Q: The target is a putative ribonuclease H-like domain-containing protein from Senna tora: MELEVAEPPECGSLKFNVDGSCWRHNNSISCGGVLRDSDGRWITGFVRRMGKGNSLTAEMWAIYSSLQIAWDNRLKDIIIETDSLLAITLIKDGVDRFHPLKPLVSAICNLADRIGNINFTHSFREGNRVANALASSGHCMDFGLYSLDIPPSSCILLVEDDIRGVLFPRGFAG

The starting design is a 65-residue minibinder: MIRYEILDDEEDFLLIQAINDKGDELQIKKEGSLEVYAGDKVYEAESLEEAFEIVKKVLEELEKQ

A model of the two together, with the target as the first chain:
């Protein structure tokens, strides 16, 4: 049986796990992300509260926000990991001029080119638990981007689990 | 009240987000032509002044509904 864990990046690489969140009752969107080193240790994180939108818009904002933080901190060689295969597809293929996400897709592509060596990868939701928790937490915040130099208490156990390589659910066969 | 944020401002690319207190948001993008994105609608503008005017009119209308 193959065991699934949130994998830290390869040695010397940085990984930004990102996720969007949308409340269906009021269309509120927020997003969050966590940047970690190859040992799985927290470097920085974010929560961003946006206005109204849908889940795909929230996912795209998550990717954009991770690149904005990477650029502002002069980081390079970053893996951006999301559980939204559609968002990755739109970024790689592009969208037409009239697509509602054209502005964000353009900004993402421009930032990725400026930063250099950005890789977009897909993760299953089990491998993105910290980002999911951060994204969900933003719905009660004021609009804007909030940087997180240390893990908030709501995420500490999830971060520690990822460092230890605990599978959820973990296979006791190993 | 409308809050504006410059998301990207480069020689070849400008992106500005506008959001009102209700959470309605529009984006002004310049990538060649200058455009305002409001959900599924895209408006062309000839100047930043016109783009901001479009943003104000659209958000004001949404606030009245």
């Amino acid at each position: 049986m193959e065991l699934e864990v949130a994998e830290p990046p390869e040695c010397g690489s940085l990984k930004f796990n990102v996720d969007g969140s949308c409340w269906r009752h009021n269309n509120s969107i927020s997003c969050g992300g966590v940047l970690r080193d190859s040992d799985g240790r927290w470097i920085t994180g974010f929560v961003r509260r946006m206005g109204k939108g849908n889940s795909l818009t929230a996912e795209m904002w998550a990717i954009y926000s991770s690149l904005q933080i990477a650029w502002d901190n002069r980081l390079k060689d970053i893996i951006i990991e999301t559980d939204s295969l559609l968002a990755i597809t739109l970024i790689k293929d592009g969208v037409d001029r009239f697509h509602p996400l054209k502005p964000l897709v353009s900004a993402i592509c421009n930032l990725a080119d400026r930063i250099g060596n950005i890789n977009f990868t897909h993760s299953f939701r089990e491998g993105n638990r910290v980002a999911n928790a951060l994204a969900s937490s933003g719905h009660c915040m004021d609009f804007g981007l909030y940087s997180l130099d240390i893990p908030p208490s709501s995420c500490i156990l999830l971060v520690e689990d990822d460092i230890r390589g605990v599978l959820f659910p973990r296979g006791f066969a190993g | 009240m409308i809050r504006y944020e410059i998301l990207d401002d480069e020689e070849d690319f400008l992106l500005i987000q506008a959001i009102n207190d209700k959470g309605d948001e529009l984006q002004i993008k310049k990538e060649g032509s200058l455009e305002v994105y409001a959900g599924d609608k895209v408006y062309e503008a000839e100047s930043l002044e016109e783009a901001f005017e479009i943003v104000k009119k659209v958000l004001e209308e949404l606030e009245k509904q």

What does the site look like?

A: The target's helices offer nonpolar surface at Trp61, Tyr64, Pro103, Leu104, Ala107 and Leu111. The site also includes its positively charged Arg48, Lys52, Arg97 and Arg114, and the binder meets it mainly with strands. All structures and binding outcomes here are computed, not measured.

Q: What happens with Asp8→Glu and Glu10→Thr, in the binder's first strand?

A: Predicted binding is much weaker. Both original residues form salt bridges with target Arg114, but the variant cannot be placed reliably, so its contacts offer no explanation.

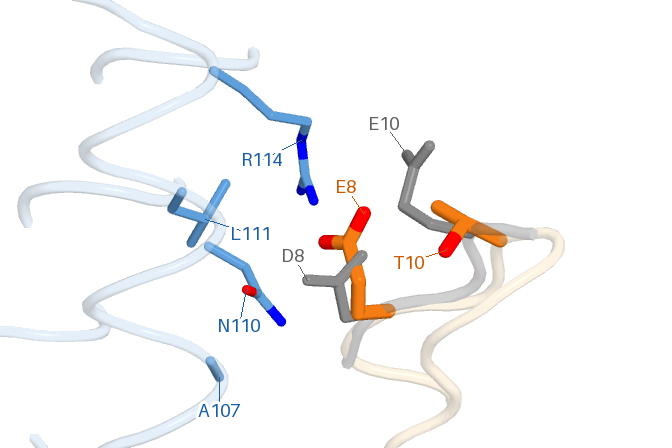
Asp8→Glu and Glu10→Thr overlaid on the earlier pose near target Arg114, with old side chains gray, new ones orange and target residues blue. In every panel, a dashed line is a polar contact in that particular model; only those that persist from model to model count as bonds in the text.

Q: And Lys22→Asn, in a loop?

A: It is predicted to be neutral and is not kept. A positive charge near target Lys52 gives way to a backbone hydrogen bond with that residue, without evident benefit.

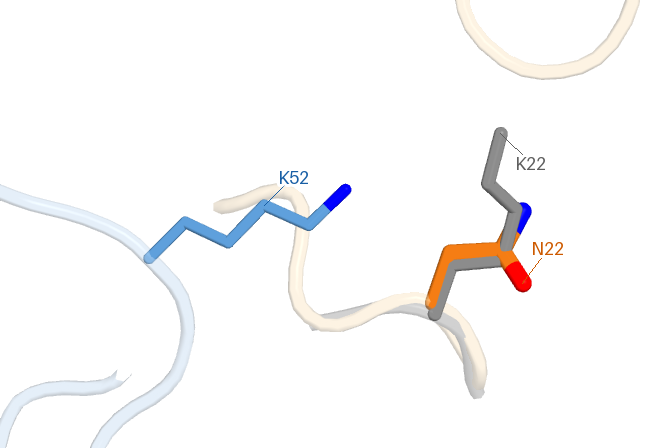
Lys22→Asn beside target Lys52.

Q: What does Gln27→Phe do in the third strand?

A: Predicted affinity increases. Glutamine rests against target Pro103, whereas phenylalanine also reaches Trp61 and Leu104. The ring probably helps by covering more of this hydrophobic patch. This variant becomes the parent sequence, on which further mutations are made.

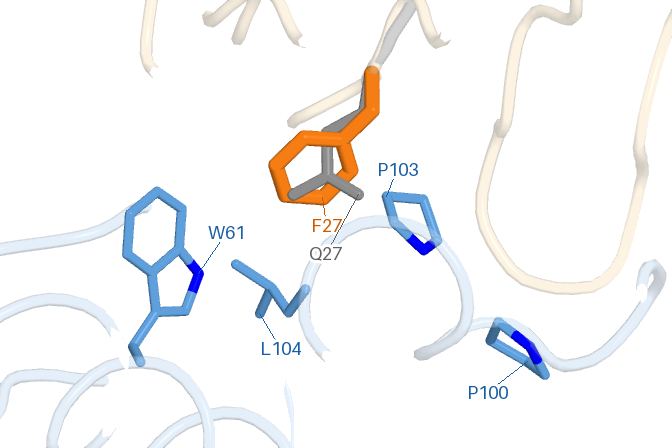
Gln27→Phe among target Trp61, Pro103 and Leu104.

Q: How about Phe13→Tyr with Tyr37→Asn, in the second and fourth strands?

A: The pair scores far below the parent sequence. Binder Phe13 originally lies against target Ser106, Ala107 and Asn110, while Tyr37 covers target Lys102 and Pro103 and hydrogen-bonds to the Arg97 backbone. The variant has no dependable pose, and neither mutation can be blamed alone.

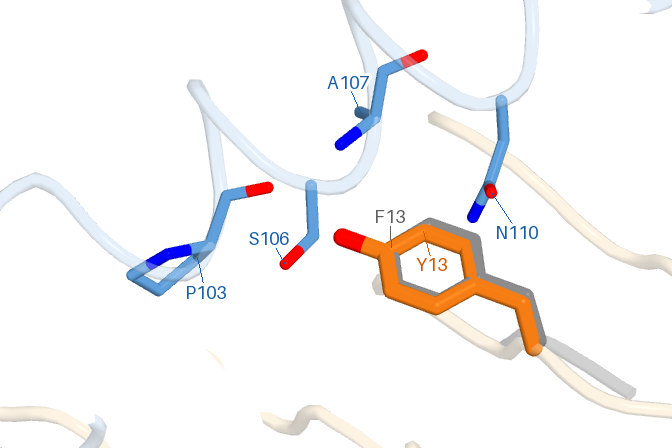
Phe13→Tyr overlaid on the earlier pose near target Ser106, Ala107 and Asn110.

Q: What does Lys22→Asn do now that the binder has Phe27?

A: Predicted binding is again about the same, so Lys22 stays. Asparagine only grazes target Lys52, and the like-charge pairing it removes apparently costs little.

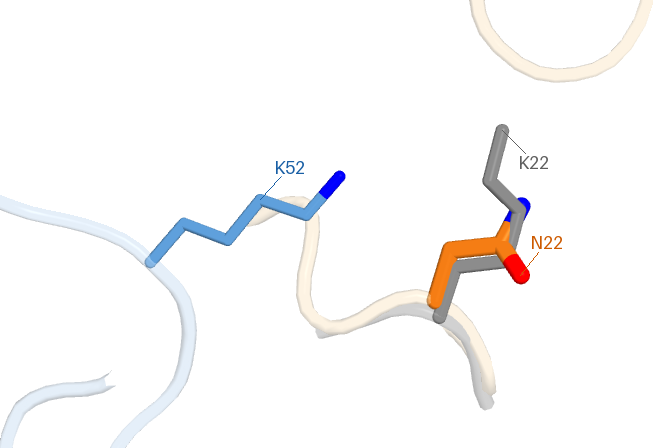
Lys22→Asn near target Lys52.

Q: And Phe13→Ile with Leu15→Phe, both in the second strand?

A: This variant is predicted to bind much more weakly. Ile13 loses the ring's packing against the target helix, and position 15 shifts from target Pro103 to Ala107. Binder Glu31 also loses its hydrogen bond to target Ser106. Both replacements are hydrophobic, so shape seems to matter here.

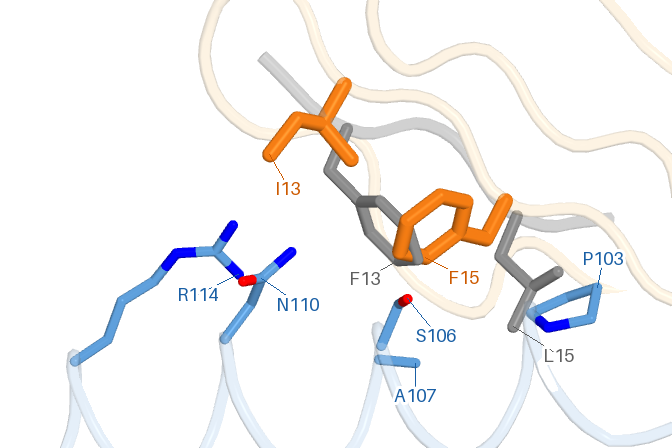
Phe13→Ile and Leu15→Phe near target Pro103, Ser106, Ala107 and Asn110.

Q: What about Gly23→Lys in the third strand with Glu35→Gln in the fourth?

A: Predicted affinity decreases sharply. Lys23 keeps the backbone hydrogen bond to target Lys52, but brings its own positive side chain against that residue. Gln35 gives up a salt bridge and packing with target Arg97. Either charge change could be responsible.

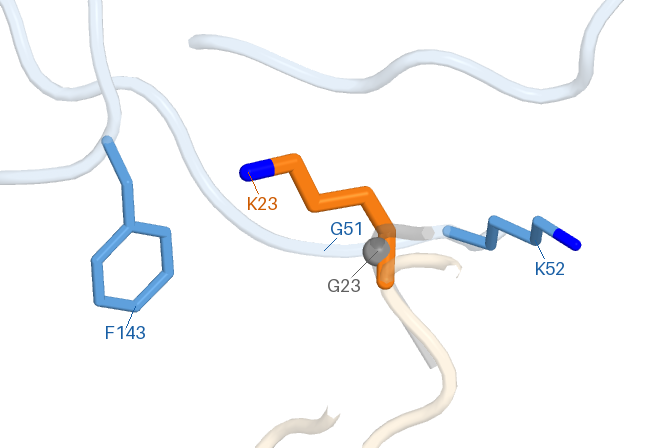
Gly23→Lys beside target Gly51, Lys52 and Phe143.

Q: How does Phe13→Met fare with Glu25→Ile, a third-strand mutation?

A: The combination is predicted to be strongly deleterious. Met13 retains target Ser106 and Ala107 but loses Asn110, and position 25 moves from target Trp61 to Met50. The salt bridge from binder Glu10 to target Arg114 also disappears. The trial does not separate these effects.

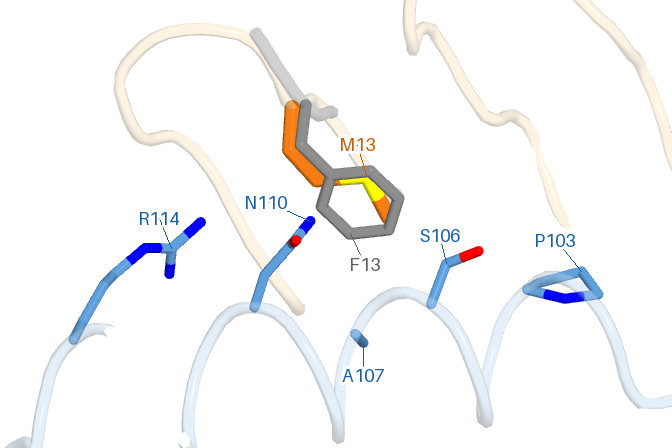
Phe13→Met near target Ser106, Ala107 and Asn110.

Q: And Glu5→Gln with Gln17→Leu, in the first and second strands?

A: They score level with the parent sequence and are not carried forward. Leu17 lies against target Trp61 as glutamine does, while Gln5 loses the salt bridge to target Arg48. Either that bridge is worth little or other changes offset its loss.

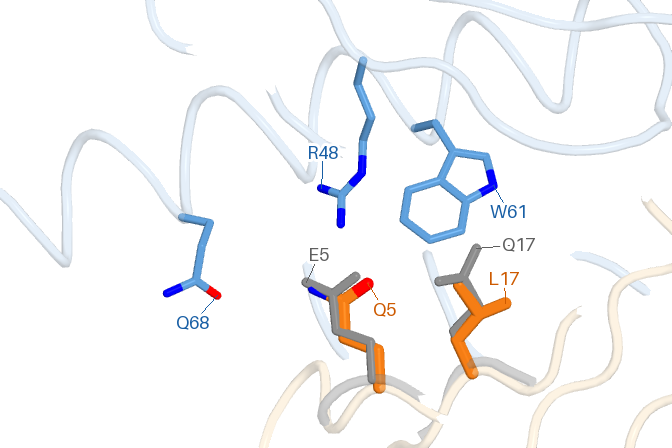
Glu5→Gln and Gln17→Leu with target Arg48, Trp61 and Gln68.

Q: What comes of Ile19→Phe in the second strand and Glu31→Ser in a loop?

A: Predicted binding is far weaker. Ile19 touches target Gly51 and Phe143, but the larger ring keeps only Phe143. Ser31 loses the hydrogen bond to target Ser106, perhaps because it is too short. Both losses may contribute.

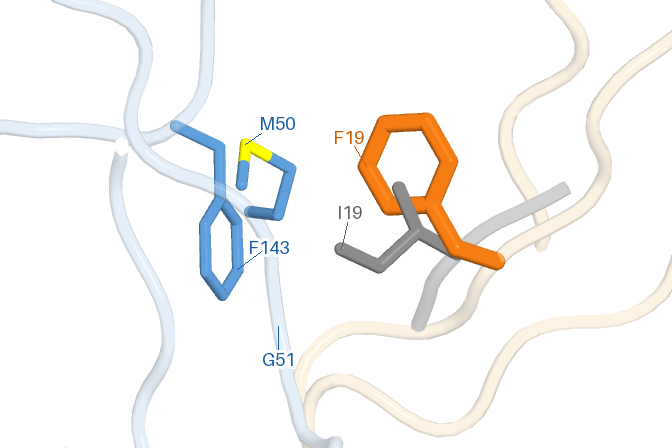
Ile19→Phe near target Met50, Gly51 and Phe143.

Q: What about Glu10→Gly alone?

A: Predicted affinity decreases. Glutamate's packing and salt bridge with target Arg114 vanish, and nothing replaces them. Glycine's flexibility may also loosen the strand, so the cost need not come from charge alone.

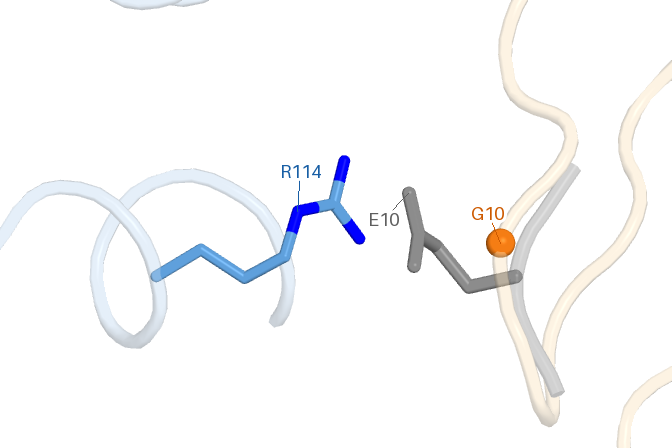
Glu10→Gly beside target Arg114.

Q: And Arg3→Glu with Glu5→Tyr, in the first strand?

A: The variant scores below the parent sequence. Binder Arg3 only brushes target Phe143 and Gly144, while Glu5 pairs with target Arg48. Neither replacement holds a lasting contact, which may explain the decline.

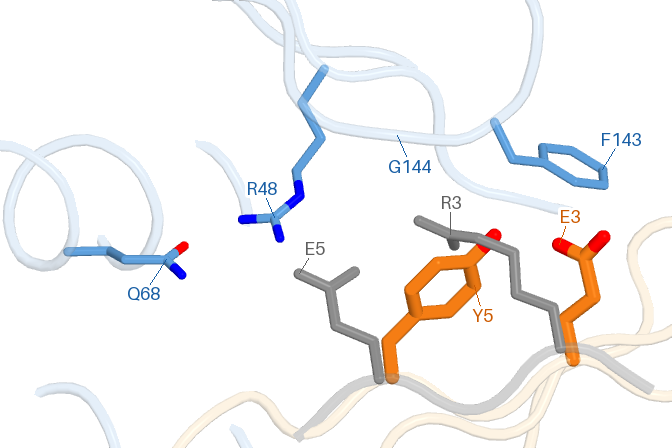
Arg3→Glu and Glu5→Tyr with target Arg48, Phe143 and Gly144.

Q: What if Glu5→Tyr comes with Phe27→Tyr?

A: That design is predicted to bind more weakly. Tyr27 adds a hydrogen bond to target Trp61 but loses Leu104, and Tyr5 forfeits the bridge to target Arg48. A new salt bridge from binder Arg3 to target Asp142 does not make up the difference. The hydroxyl at 27 may suit the nonpolar patch poorly, though Tyr5 could equally be the cause.

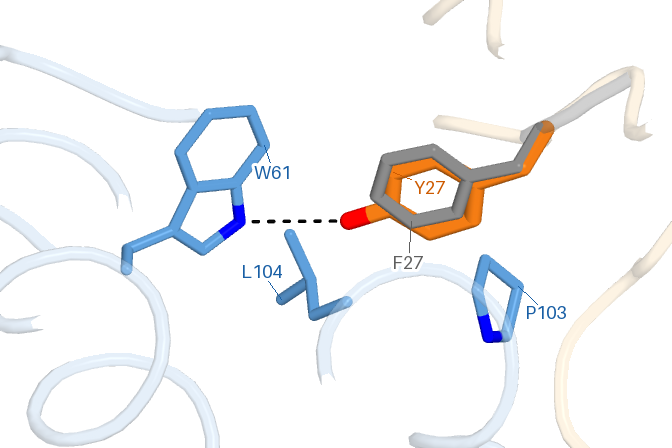
Phe27→Tyr among target Trp61, Pro103 and Leu104.

Q: How does Glu25→Ala fare?

A: It is predicted to be neutral and is not kept. Alanine gives up contact with target Trp61 and just reaches Met50, suggesting that the glutamate contributes little.

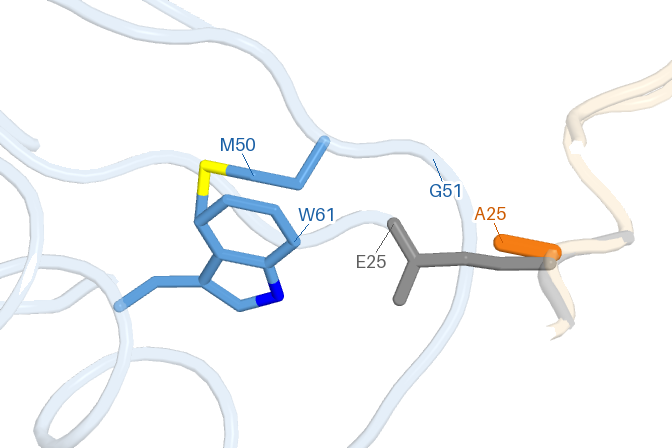
Glu25→Ala near target Met50, Gly51 and Trp61.

Q: And Asn20→Met, in the second strand?

A: Predicted binding is weaker. Both side chains hardly meet target Phe143. Binder Glu25 loses contact with target Trp61, but that also happens in neutral trials, so the contacts leave this result unexplained.

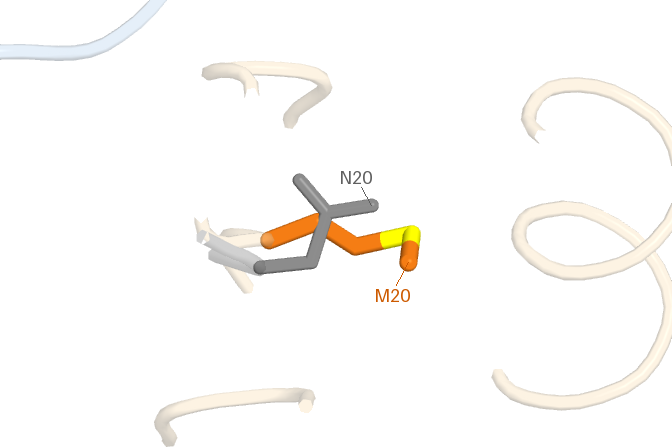
Asn20→Met, with no target residue close enough to be drawn.

Q: What about Asp8→Glu with the loop mutation Ser33→Lys?

A: This variant is predicted to bind more tightly and becomes the parent sequence. Glu8 keeps the salt bridge to target Arg114, and its longer side chain now meets Tyr64 and Leu111, hydrogen-bonding to the tyrosine. Lys33 puts a like charge near target Arg97, which serine only skims. The contacts point toward Glu8, but the trial does not isolate it.

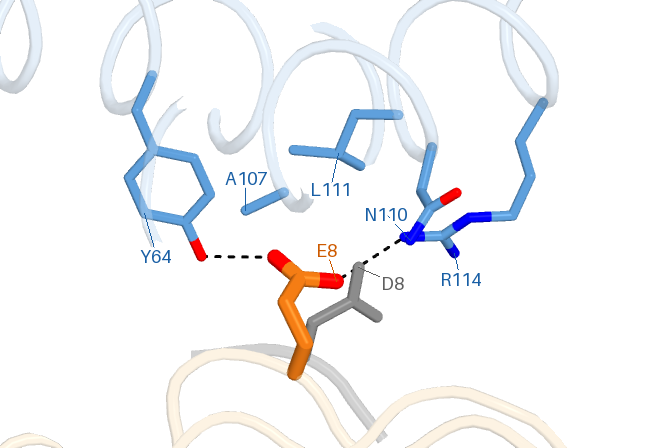
Asp8→Glu with target Tyr64, Leu111 and Arg114.

Q: And Glu5→Arg with Glu44→Gln, a fifth-strand mutation?

A: Predicted affinity decreases greatly. Position 5 loses its salt bridge to target Arg48, and position 44 its bridge to target Arg97. Removing two negative charges and adding a positive one probably suits this basic site poorly.

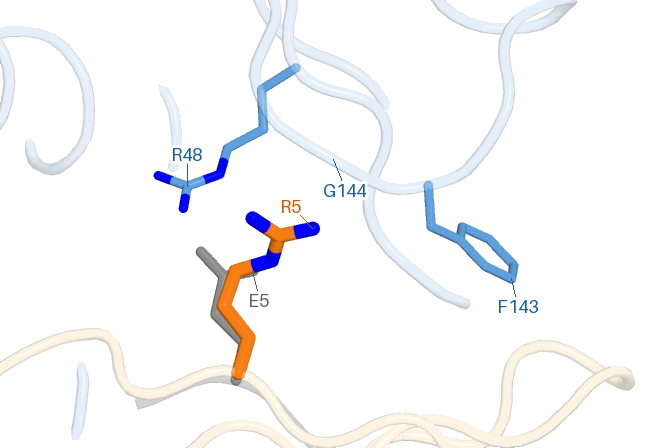
Glu5→Arg near target Arg48, Phe143 and Gly144.

Q: What happens with Glu10→Thr and Glu25→Asn?

A: The pair is predicted to be beneficial, and both are kept. Asn25 trades contact with target Trp61 for a hydrogen bond to the Lys52 backbone, and binder Gln17 gains one to the backbone of target Met50. These bonds may outweigh the salt bridge to target Arg114 that Thr10 gives up. Threonine also suits strands, unlike glycine, so either mutation may contribute.

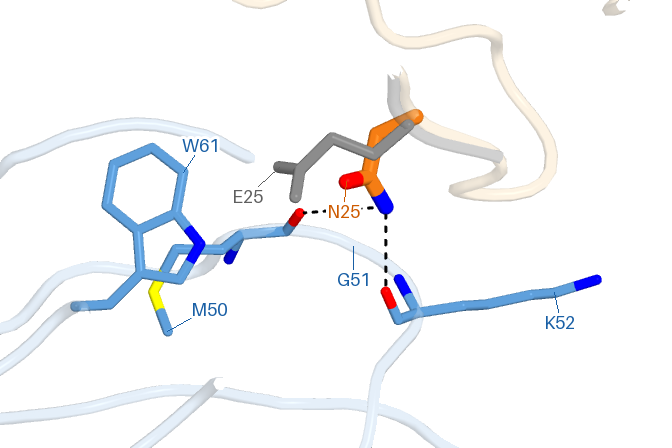
Glu25→Asn with target Met50, Gly51, Lys52 and Trp61.

Q: Which design is best overall?

A: The one carrying Asp8→Glu, Glu10→Thr, Glu25→Asn, Gln27→Phe and Ser33→Lys: MIRYEILEDTEDFLLIQAINDKGDNLFIKKEGKLEVYAGDKVYEAESLEEAFEIVKKVLEELEKQ

It scores far above the starting design, and its interface is predicted with confidence. It includes both mutations from the unfavorable first trial, which suggests that their effect depends on the surrounding sequence.

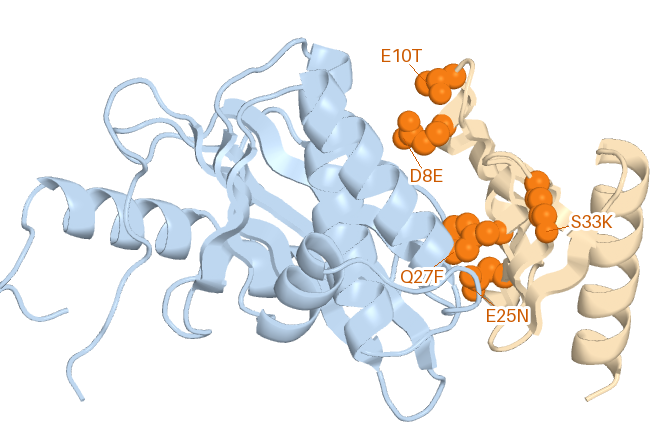
The final complex, with the target pale blue, the binder pale orange and side chains that differ from the start as orange spheres.

Q: So what does this target want from a binder?

A: The predictions favor well-fitted hydrophobic side chains against its helices. The clearest case is binder Phe27, covering target Trp61, Pro103 and Leu104. Binder Leu7, Phe13, Leu15 and Tyr37 extend that surface, while Ile19 and Val42 meet the target's loop residues Phe143 and Phe98, although none of these is tested alone.

They also favor acidic partners for the target's positive charges: binder Glu8 for Arg114, with enough length to reach Tyr64, and binder Glu35 and Glu44 for Arg97. Binder Asp24 pairs with target Lys52, and binder Glu5 with target Arg48, though glutamine at 5 is tolerated alongside Leu17. Binder Gln17, Gly23 and Asn25 supply hydrogen bonds to the target backbone at Met50 and Lys52.

The predictions disfavor glycine at binder position 10 and methionine at 20. On the less certain evidence of paired mutations, they also argue against replacing Phe13 or Tyr37, putting bulky residues at 5, 15, 19 or 23, shortening Glu31, and neutralizing the acids that face target Arg97.